# Binder design notes: a helical minibinder on 7,8-dihydroneopterin aldolase

The one phenylalanine in this target site sits on a loop, in a short run of leucine, proline, phenylalanine, serine and aspartate that a binder can reach with both greasy and polar side chains. The target is 7,8-dihydroneopterin aldolase from the Terrabacteria group, an enzyme of folate biosynthesis. The binder is a small helical protein of 91 residues. Every structure and every change in binding described here came from a prediction model; these are presumably reasonable estimates, and nothing was measured.

Target sequence: MSADRIRITGIEVHARHGVLEREKSRDQPFLIDLELGLDLSTAGNSDDLSDTVDYGALAMRAAEFASSRTFDLIERLAEGLAELVLENPSVETVSVTVHKPEAPIDLPFSDVAVTIERSR

Starting binder sequence: SQAARNLELEWRIKKVSMRISDQLYDAGRTEAAKRLFRLSWGARQQLMNNAPRGERQAVAAGLREVLGEEAEHIKPEDIAELSRLLDQLAA

Structure prediction before any mutation:
Amino acid sequence: MSADRIRITGIEVHARHGVLEREKSRDQPFLIDLELGLDLSTAGNSDDLSDTVDYGALAMRAAEFASSRTFDLIERLAEGLAELVLENPSVETVSVTVHKPEAPIDLPFSDVAVTIERSR
Amino acid sequence: SQAARNLELEWRIKKVSMRISDQLYDAGRTEAAKRLFRLSWGARQQLMNNAPRGERQAVAAGLREVLGEEAEHIKPEDIAELSRLLDQLAA
């Protein structure tokens, strides 16, 4: 397992993930962080785009995945994002964090987020 | 404590920003509502991380700019409330 990482943080999507009817009828913001574990030495030596992950395209795919679907649980969203990232065979591990800062919790809080880690 | 004051301020900024965002969505100002969230989230993270005053002043200025641009779509009391909280953020 390589210690090298690609991080994409703060992918902002507006979507309707949640179990409450109010959540299903109006967008709320979510933030997605992706951290990819892979060997970056080949790309670092070759300076060849084909030797690495196209993180721009990945970020756009992640945003599209999250904005085009409605899940009850942000854990399920996180799982789908992890599966999407691992479609790239060079990615050994992925850490997915989904933030739901406006979650309908009736007390003072800053954020609620789920983090999952998956490997191929 | 400073941590408790920061959490209280962060929470109040979140609540008023959510009310303003709803008003902007209702007025069809969807991109402004998204920009408001982005700036509000940034301000709240700066509070939780004890960001330097200059950074807090910059994000407060961005939020004030949105309030000015969108004032006709926002209840005056919510503009006043967020403006007061931004004074505290920038202090």
């Amino acid at each position: 397992m390589s210690a090298d990482r690609i991080r994409i943080t703060g992918i902002e999507v507006h979507a309707r993930h949640g179990v409450l009817e109010r959540e299903k009828s109006r967008d709320q913001p979510f933030l997605i962080d992706l951290e990819l574990g892979l060997d970056l030495s080949t790309a670092g030596n070759s300076d060849d785009l084909s030797d690495t992950v196209d993180y721009g395209a990945l970020a756009m795919r992640a945003a599209e995945f999250a904005s085009s679907r409605t899940f009850d649980l942000i854990e399920r969203l996180a799982e789908g994002l992890a599966e999407l990232v691992l479609e790239n065979p060079s990615v050994e591990t992925v850490s997915v964090t989904v933030h739901k800062p406006e979650a309908p919790i009736d007390l003072p809080f800053s954020d609620v987020a789920v983090t999952i880690e998956r490997s191929r | 404590s400073q941590a408790a004051r920061n959490l209280e301020l962060e929470w109040r900024i979140k609540k008023v920003s959510m009310r303003i965002s709803d008003q902007l969505y209702d007025a069809g100002r969807t991109e402004a509502a998204k920009r408001l969230f982005r700036l509000s989230w940034g301000a709240r993270q700066q509070l939780m991380n004890n960001a330097p005053r200059g950074e807090r002043q910059a994000v407060a200025a961005g939020l004030r700019e949105v309030l000015g641009e969108e004032a006709e779509h926002i209840k005056p009391e919510d503009i006043a409330e967020l403006s007061r909280l931004l004074d505290q953020l920038a202090a």

That phenylalanine is Phe109, within the target loop Leu107 to Asp111. Beside it lie target loop residues Pro101 and Glu102. Further across are the strand residues Glu12, His14, Pro29 and Leu31, then the charged pair Arg26 and Asp27.

The starting binder covered this surface with its first two helices. On helix 1, Trp11 packed against target Leu107 and Pro108, Lys14 hydrogen-bonded to the backbone of Pro101 and Phe109, and Met18 rested on Glu102. Asp22 and Asp26 paired with target Arg26, and Tyr25 hydrogen-bonded to His14. On helix 2, Phe37 sat against target Glu12, Pro29 and Pro101, Arg38 formed a salt bridge with Glu12, Trp41 covered Leu31, Pro101 and Asp111, and Arg44 hydrogen-bonded to the backbone of Ser110.

## Round 1: F37K

This substitution put a lysine in the middle of binder helix 2, and computed binding went down. Phe37 had packed against target Glu12, Pro29 and Pro101. Lys37 instead made a salt bridge with target Glu102, and the whole pose shifted. Binder Lys34 lost His14 and came near the like-charged Arg16 of the target. The likely reason is that one charge pair did not repay the lost hydrophobic packing. The starting design remained the current lead.

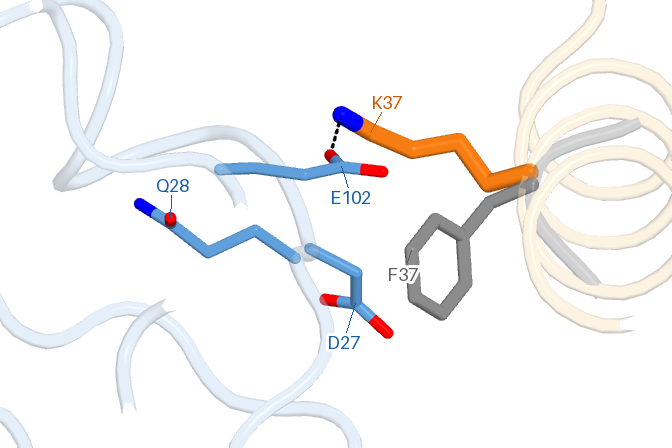
Close-up of F37K with target residues Asp27, Gln28 and Glu102 in blue, the old side chain in gray and the new one in orange, the old binder laid onto the new pose. In every panel, a dashed line is a polar contact in that particular model; only those that persist from model to model count as bonds in the text.

## Round 2: M18K

Here the methionine on binder helix 1 that rested on target Glu102 became a lysine. Computed binding dropped, and the lead stayed in place. Lys18 still lay against Glu102, so the listed contacts hardly changed. Opposite charges might have been expected to suit each other, but no salt bridge was modelled, and the contacts do not explain the loss.

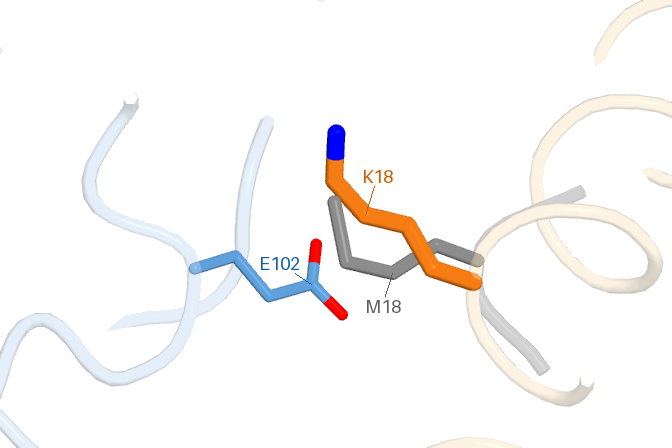
Close-up of M18K with target residue Glu102.

## Round 3: W11F and F37S

Two aromatic positions changed together, one on each binder helix. Computed binding fell a long way, and the lead was kept. Phe11 still packed against target Leu107 and Pro108 and added Asp106, whereas Ser37 held no steady contact where Phe37 had covered Glu12, Pro29 and Pro101. The pose also shifted, costing the binder's Tyr25 and Lys34 their contacts with His14. The small, polar serine probably left the strand side poorly covered, though the pair was not separated.

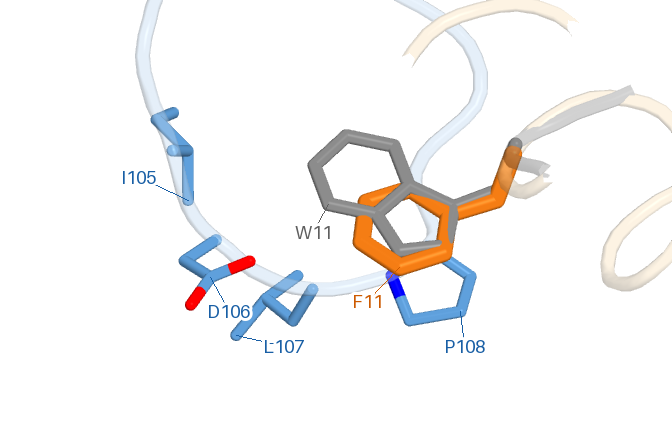
Close-up of W11F with target residues Ile105, Asp106, Leu107 and Pro108, the old binder laid onto the new pose.

## Round 4: R44N

This substitution swapped a long charged side chain on binder helix 2 for a short polar one, facing target Ser110. Computed binding went up, and the R44N design became the current lead. Arg44 had hydrogen-bonded only to the backbone of Ser110; Asn44 kept that bond and added one to the serine's side chain. Binder Leu7 now also packed against target Phe109 and Ser110. A compact, uncharged polar group plausibly suits this serine better than a bulky cation.

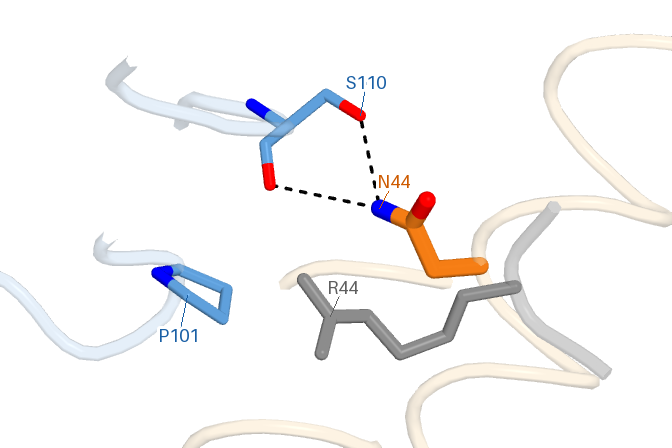
Close-up of R44N with target residues Pro101 and Ser110.

## Round 5: M18R and N44S

An arginine went in opposite target Glu102, and the new asparagine became a serine. Computed binding declined, so the lead held. Arg18 gained a salt bridge with Glu102, a hydrogen bond to the backbone of Asp27 and packing on Gln28. Ser44, however, lost both hydrogen bonds to Ser110, and binder Asp22 lost its salt bridge with target Arg26. Serine's shorter side chain may simply not have reached, but the two changes cannot be told apart here.

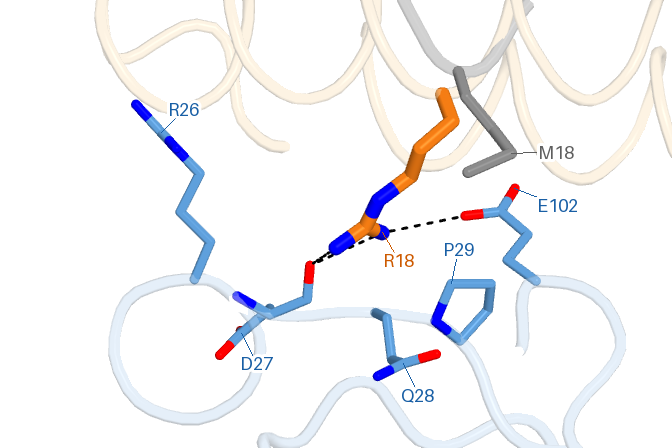
Close-up of M18R with target residues Arg26, Asp27, Gln28, Pro29 and Glu102.

## Round 6: W11R and M18R

Two arginines were placed on binder helix 1, one facing the target's Leu107 and Pro108 and one facing Glu102. Computed binding went down steeply, and the lead did not change. Trp11 had packed on Leu107 and Pro108 and hydrogen-bonded to the Leu107 backbone; Arg11 only grazed Pro108. Binder Leu7 lost Pro108, Phe109 and Ser110 as well, while Arg18 kept its place on Glu102. A charged side chain is probably a poor match for this hydrophobic patch, although the pair was tested only together.

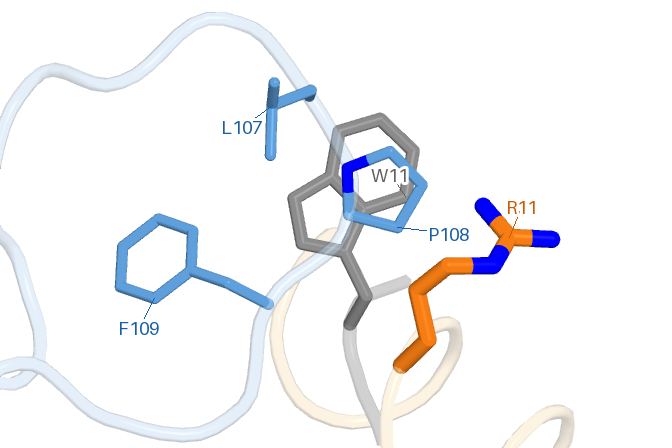
Close-up of W11R with target residues Leu107, Pro108 and Phe109.

## Round 7: L7V and F37L

Both substitutions trimmed hydrophobic side chains, one at each end of the contact surface. There was a large fall in computed binding, and the lead survived. Leu7 had packed on target Pro108, Phe109 and Ser110, and Phe37 on Glu12, Pro29 and Pro101. With Val7 and Leu37 the model could not place the complex reliably, so no new contacts can be read. Lost hydrophobic bulk is a reasonable suspect, with the blame undivided.

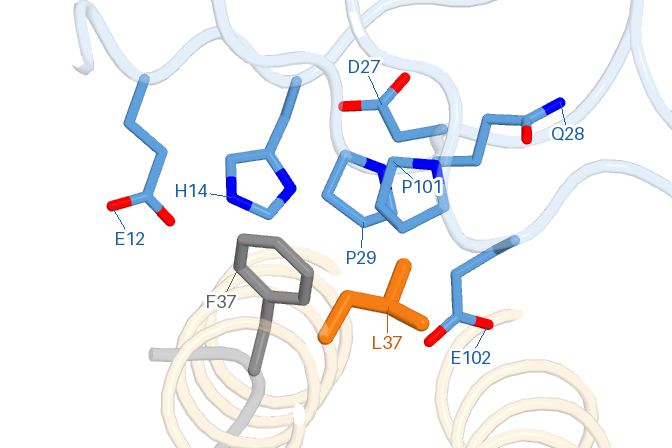
Close-up of F37L with target residues Glu12, His14, Asp27, Gln28, Pro29, Pro101 and Glu102.

## Round 8: Y25M, K34E, F37V and R38H

Four binder residues facing the target's strand side changed at once. Computed binding sank far below the lead, which was retained. Before, Tyr25 hydrogen-bonded to His14, Lys34 packed against His14, Phe37 covered Glu12, Pro29 and Pro101, and Arg38 paired with Glu12. Afterwards the model gave no dependable placement. The set removed aromatic bulk and a firm positive charge together, and either could have contributed.

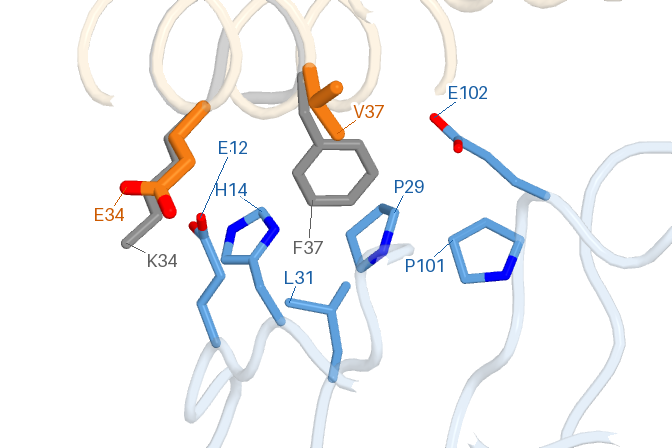
Close-up of F37V and K34E with target residues Glu12, His14, Pro29, Leu31, Pro101 and Glu102, the variant laid onto the earlier design's pose.

## Round 9: R38Y and N44S

This pair altered two polar contacts of binder helix 2. Computed binding was much reduced, and the lead stood. Arg38 had held target Glu12 through a salt bridge, but Tyr38 merely brushed it. Ser44 likewise only touched the edge of Ser110, where Asn44 had made two hydrogen bonds. Binder Glu10 picked up a hydrogen bond to Ser110. Tyrosine carries no charge to pair with Glu12, which probably hurt, but the serine's share is unknown.

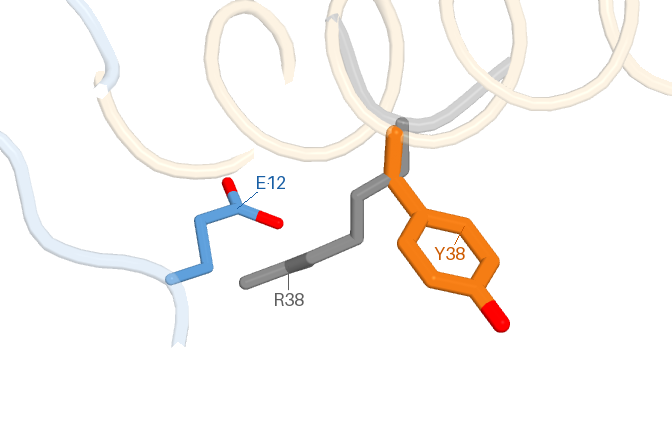
Close-up of R38Y with target residue Glu12.

## Round 10: K34A and F37S

Two neighboring contacts on binder helix 2 were cut down to small side chains. Computed binding fell sharply, leaving the lead as it was. Ala34 and Ser37 made only marginal contact, the first with target His14, the second with His14 and Glu102. The binder's Tyr25 also lost its hydrogen bond to His14, Arg38 its salt bridge with Glu12, and Trp41 its packing on Asp111. Too little side chain was probably left to cover the strands.

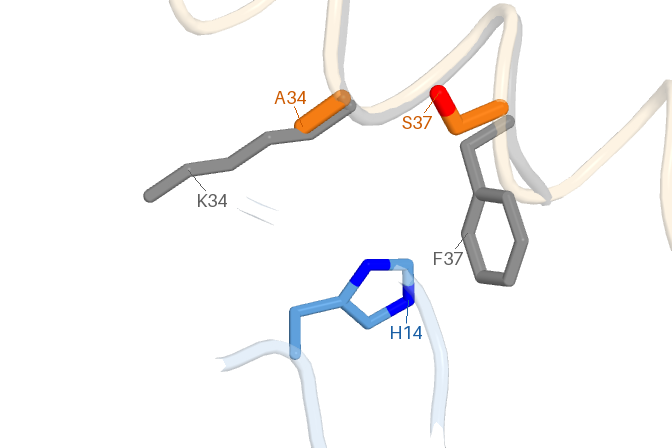
Close-up of F37S and K34A with target residue His14, the old binder laid onto the new pose.

## Round 11: E10S and K14M

Two charged residues on binder helix 1 gave way to a serine and a methionine. Computed binding rose, and the design with both substitutions became the current lead. On paper it lost contacts: Glu10 had only grazed target Phe109 and Ser110, and Ser10 held nothing steady. Lys14 gave up hydrogen bonds to the backbone of Pro101, Phe109 and Ser110, while Met14 lightly touched Pro101 and Glu102. Binder Tyr25 also lost its bond to His14. The contacts do not account for the gain, and neither change was isolated.

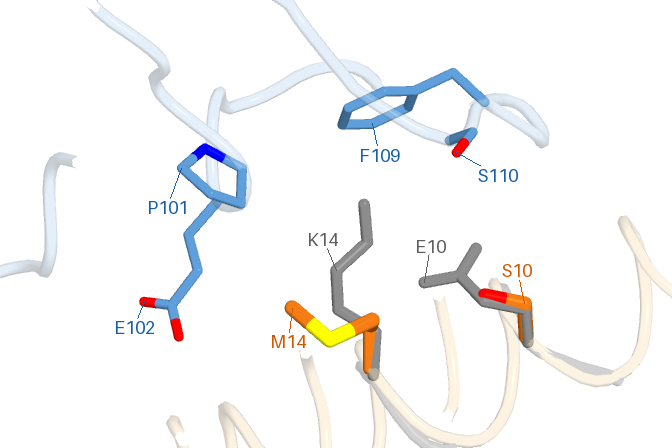
Close-up of K14M and E10S with target residues Pro101, Glu102, Phe109 and Ser110.

## Round 12: E72R

This charge reversal sat on binder helix 3, away from the target. Computed binding held level, and the lead was not replaced. Neither Glu72 nor Arg72 had a steady target contact, which fits the flat result.

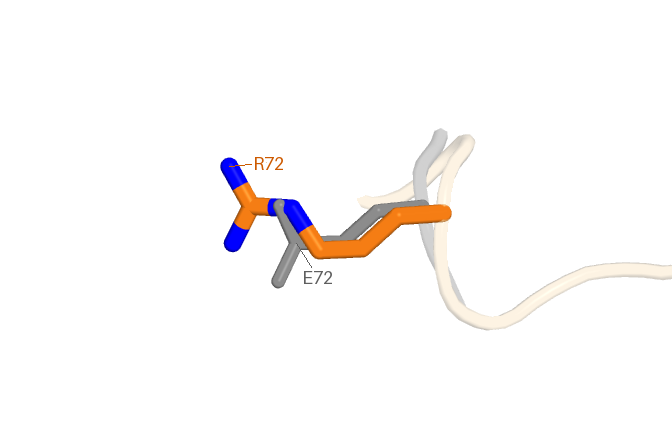
Close-up of E72R, with no target residue close enough to be drawn.

## Round 13: E8I, W11L, M14L and D22N

Four positions along binder helix 1 changed together. Computed binding plunged, and the lead carried on. Trp11 had packed on target Leu107 and Pro108, with a hydrogen bond to the Leu107 backbone, and Asp22 had paired with Arg26; Glu8 and Met14 had made only light contact. The model could not settle the new complex. D22N removed a charge opposite Arg26, and W11L removed an aromatic ring, but the result cannot be assigned to either.

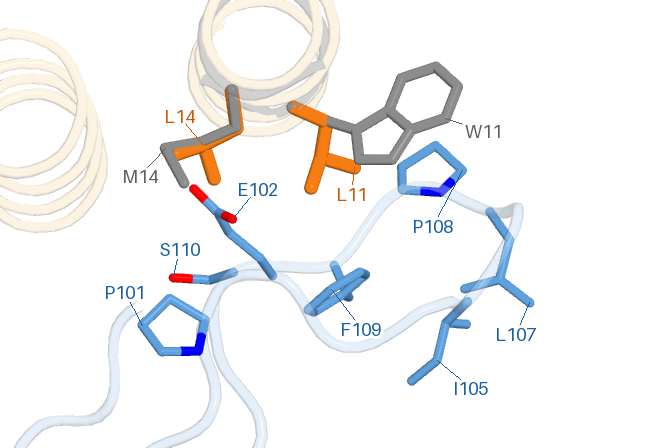
Close-up of W11L and M14L with target residues Pro101, Glu102, Ile105, Leu107, Pro108, Phe109 and Ser110, the variant laid onto the earlier design's pose.

## Round 14: W11Y, A33I, N44T and K75R

Two of these substitutions fell on contact residues, Trp11 and Asn44; binder Ala33 and Lys75 had no steady target contact. Computed binding collapsed, so the lead was unchanged. Trp11 had covered target Leu107 and Pro108, and Asn44 had hydrogen-bonded to Ser110 and its backbone. No trustworthy pose came back for the variant. Threonine lacks asparagine's amide, one possible factor among four changes.

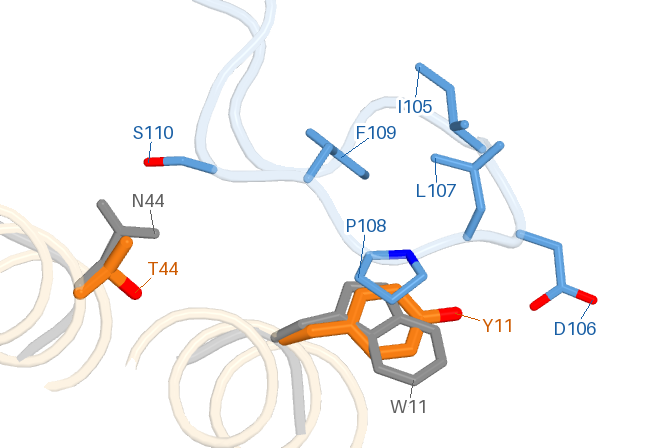
Close-up of W11Y and N44T with target residues Ile105, Asp106, Leu107, Pro108, Phe109 and Ser110, the variant laid onto the earlier design's pose.

## Round 15: E8F, M14W, M18E and R38K

Two aromatics, an acid and a lysine entered together. Computed binding went down by a wide margin, and the lead remained. Several contacts looked sound: Phe8 packed on target Pro108, Trp14 packed on Pro101 and hydrogen-bonded to its backbone, and Lys38 kept the salt bridge with Glu12. Glu18, however, now faced the target's Glu102. That repulsion between like charges may have contributed, though the other three changes were not ruled out.

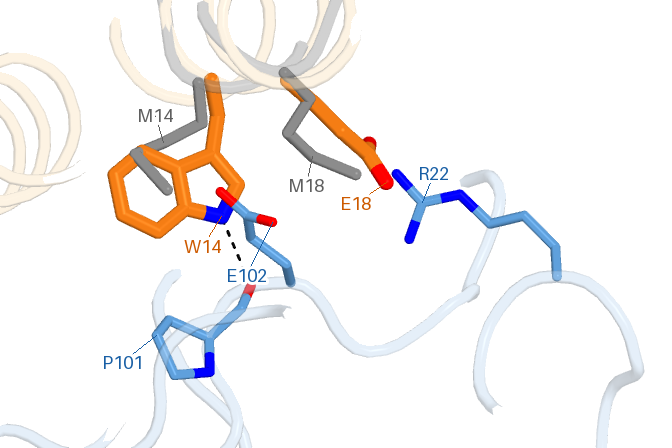
Close-up of M14W and M18E with target residues Arg22, Pro101 and Glu102.

## Round 16: I13M, Y25Q, N44Q and M48Q

Three contact positions took glutamine, while binder residue 13 had no steady target contact before or after. Computed binding slipped below the lead, which was kept. Tyr25 had packed on target Arg26; Gln25 hydrogen-bonded to the Asp27 backbone. Gln44 kept its bond to the Ser110 backbone but lost the one to the side chain, and Gln48 traded packing on Ser110 for a hydrogen bond. With contacts both gained and lost, the list does not settle the cause.

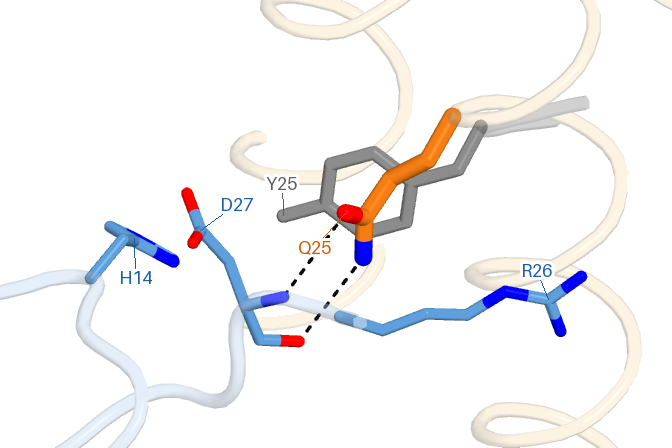
Close-up of Y25Q with target residues His14, Arg26 and Asp27.

## Round 17: N44M

Tested alone, this substitution replaced the polar asparagine facing target Ser110 with a greasy methionine. Computed binding tumbled, and the lead was untouched. Asn44 had hydrogen-bonded to Ser110 and to its backbone; with Met44 the model found no pose it could stand behind. Methionine cannot match asparagine's hydrogen bonding, which is the likeliest reason.

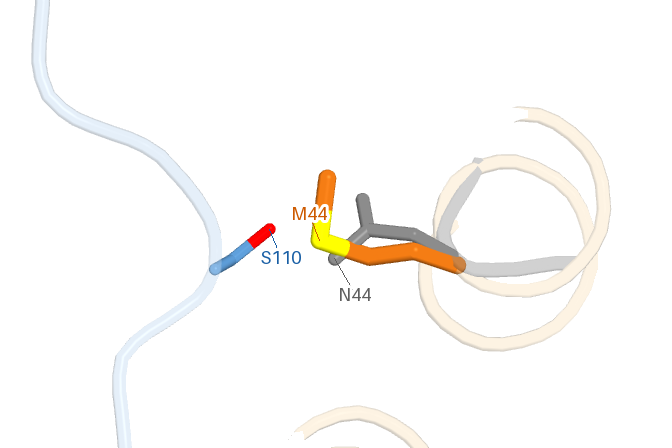
Close-up of N44M with target residue Ser110, the variant laid onto the earlier design's pose.

## Round 18: W11F, S40R, K75E and Q88R

Two substitutions lay at the interface, and two, at binder residues 75 and 88, had no steady target contact before or after. Computed binding climbed, and the fourfold variant became the current lead. Phe11 gave up the hydrogen bond to the Leu107 backbone but packed on target Leu107, Pro108 and Phe109. Arg40, where Ser40 had touched nothing, formed a salt bridge with Glu102. Met14 now packed on Glu102 and Phe109. The new opposite-charge pair may have helped, but none of the four was tested alone.

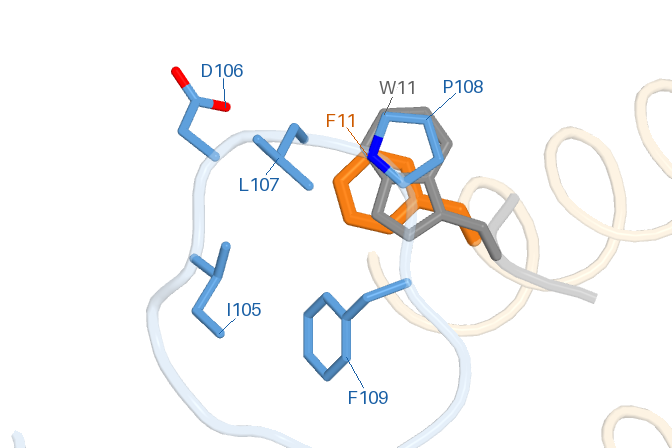
Close-up of W11F with target residues Ile105, Asp106, Leu107, Pro108 and Phe109.

## Round 19: F37M

One more side chain was tried alone at the center of binder helix 2. Computed binding went down heavily, and the lead stayed. Met37 packed on target His14 and Pro29 but gave up Glu12 and Pro101. Elsewhere, binder Phe11 lost Phe109, and Tyr25 lost its hydrogen bond to His14. Methionine is hydrophobic but has no aromatic ring, which probably matters here.

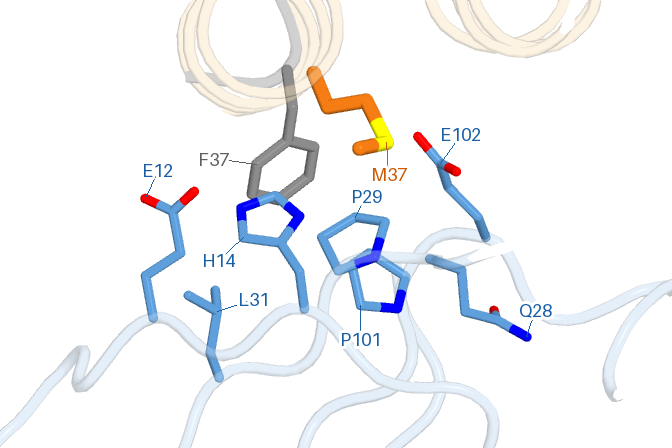
Close-up of F37M with target residues Glu12, His14, Gln28, Pro29, Leu31, Pro101 and Glu102.

## The best design and what this target wants

The best design was the lead from Round 18, carrying E10S, W11F, K14M, S40R, R44N, K75E and Q88R. Its computed binding was far above that of the start.

Final binder sequence: SQAARNLELSFRIMKVSMRISDQLYDAGRTEAAKRLFRLRWGANQQLMNNAPRGERQAVAAGLREVLGEEAEHIEPEDIAELSRLLDRLAA

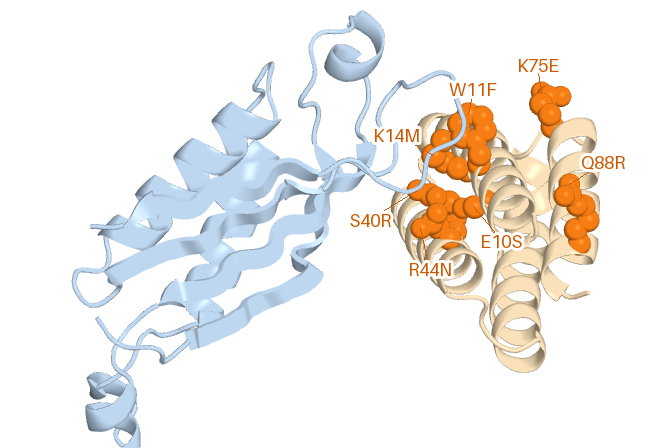
The whole final complex, with the target in pale blue, the binder in pale orange and the side chains that differ from the start as orange spheres.

The predictions favor an aromatic residue at binder position 37, against target Glu12, Pro29 and Pro101. Lysine and methionine each lowered computed binding on their own, and leucine, valine and serine did so in company. Position 44 favors a short polar side chain that can hydrogen-bond to Ser110. Asparagine beat arginine and methionine in single changes; serine, threonine and glutamine appeared only in combinations that fell.

At position 11, facing Leu107, Pro108 and Phe109, a large aromatic is the safest reading. Tryptophan and phenylalanine both served in leading designs, while arginine, leucine and tyrosine appeared only in losing groups. Position 18, over Glu102, favors methionine: lysine alone did worse, and arginine and glutamate fell in company. Methionine at 14 and arginine at 40 look useful, but each arrived with other changes.

Arg38 opposite Glu12, and Asp22 and Asp26 opposite Arg26, are sensible charge pairs to keep, though no single change tested them. What the predictions advise against is shrinking the hydrophobic contacts, putting charge against the Leu107 and Pro108 patch, or placing an acid near Glu102. Positions without target contact offer less to gain: the one tested alone, residue 72, made no difference.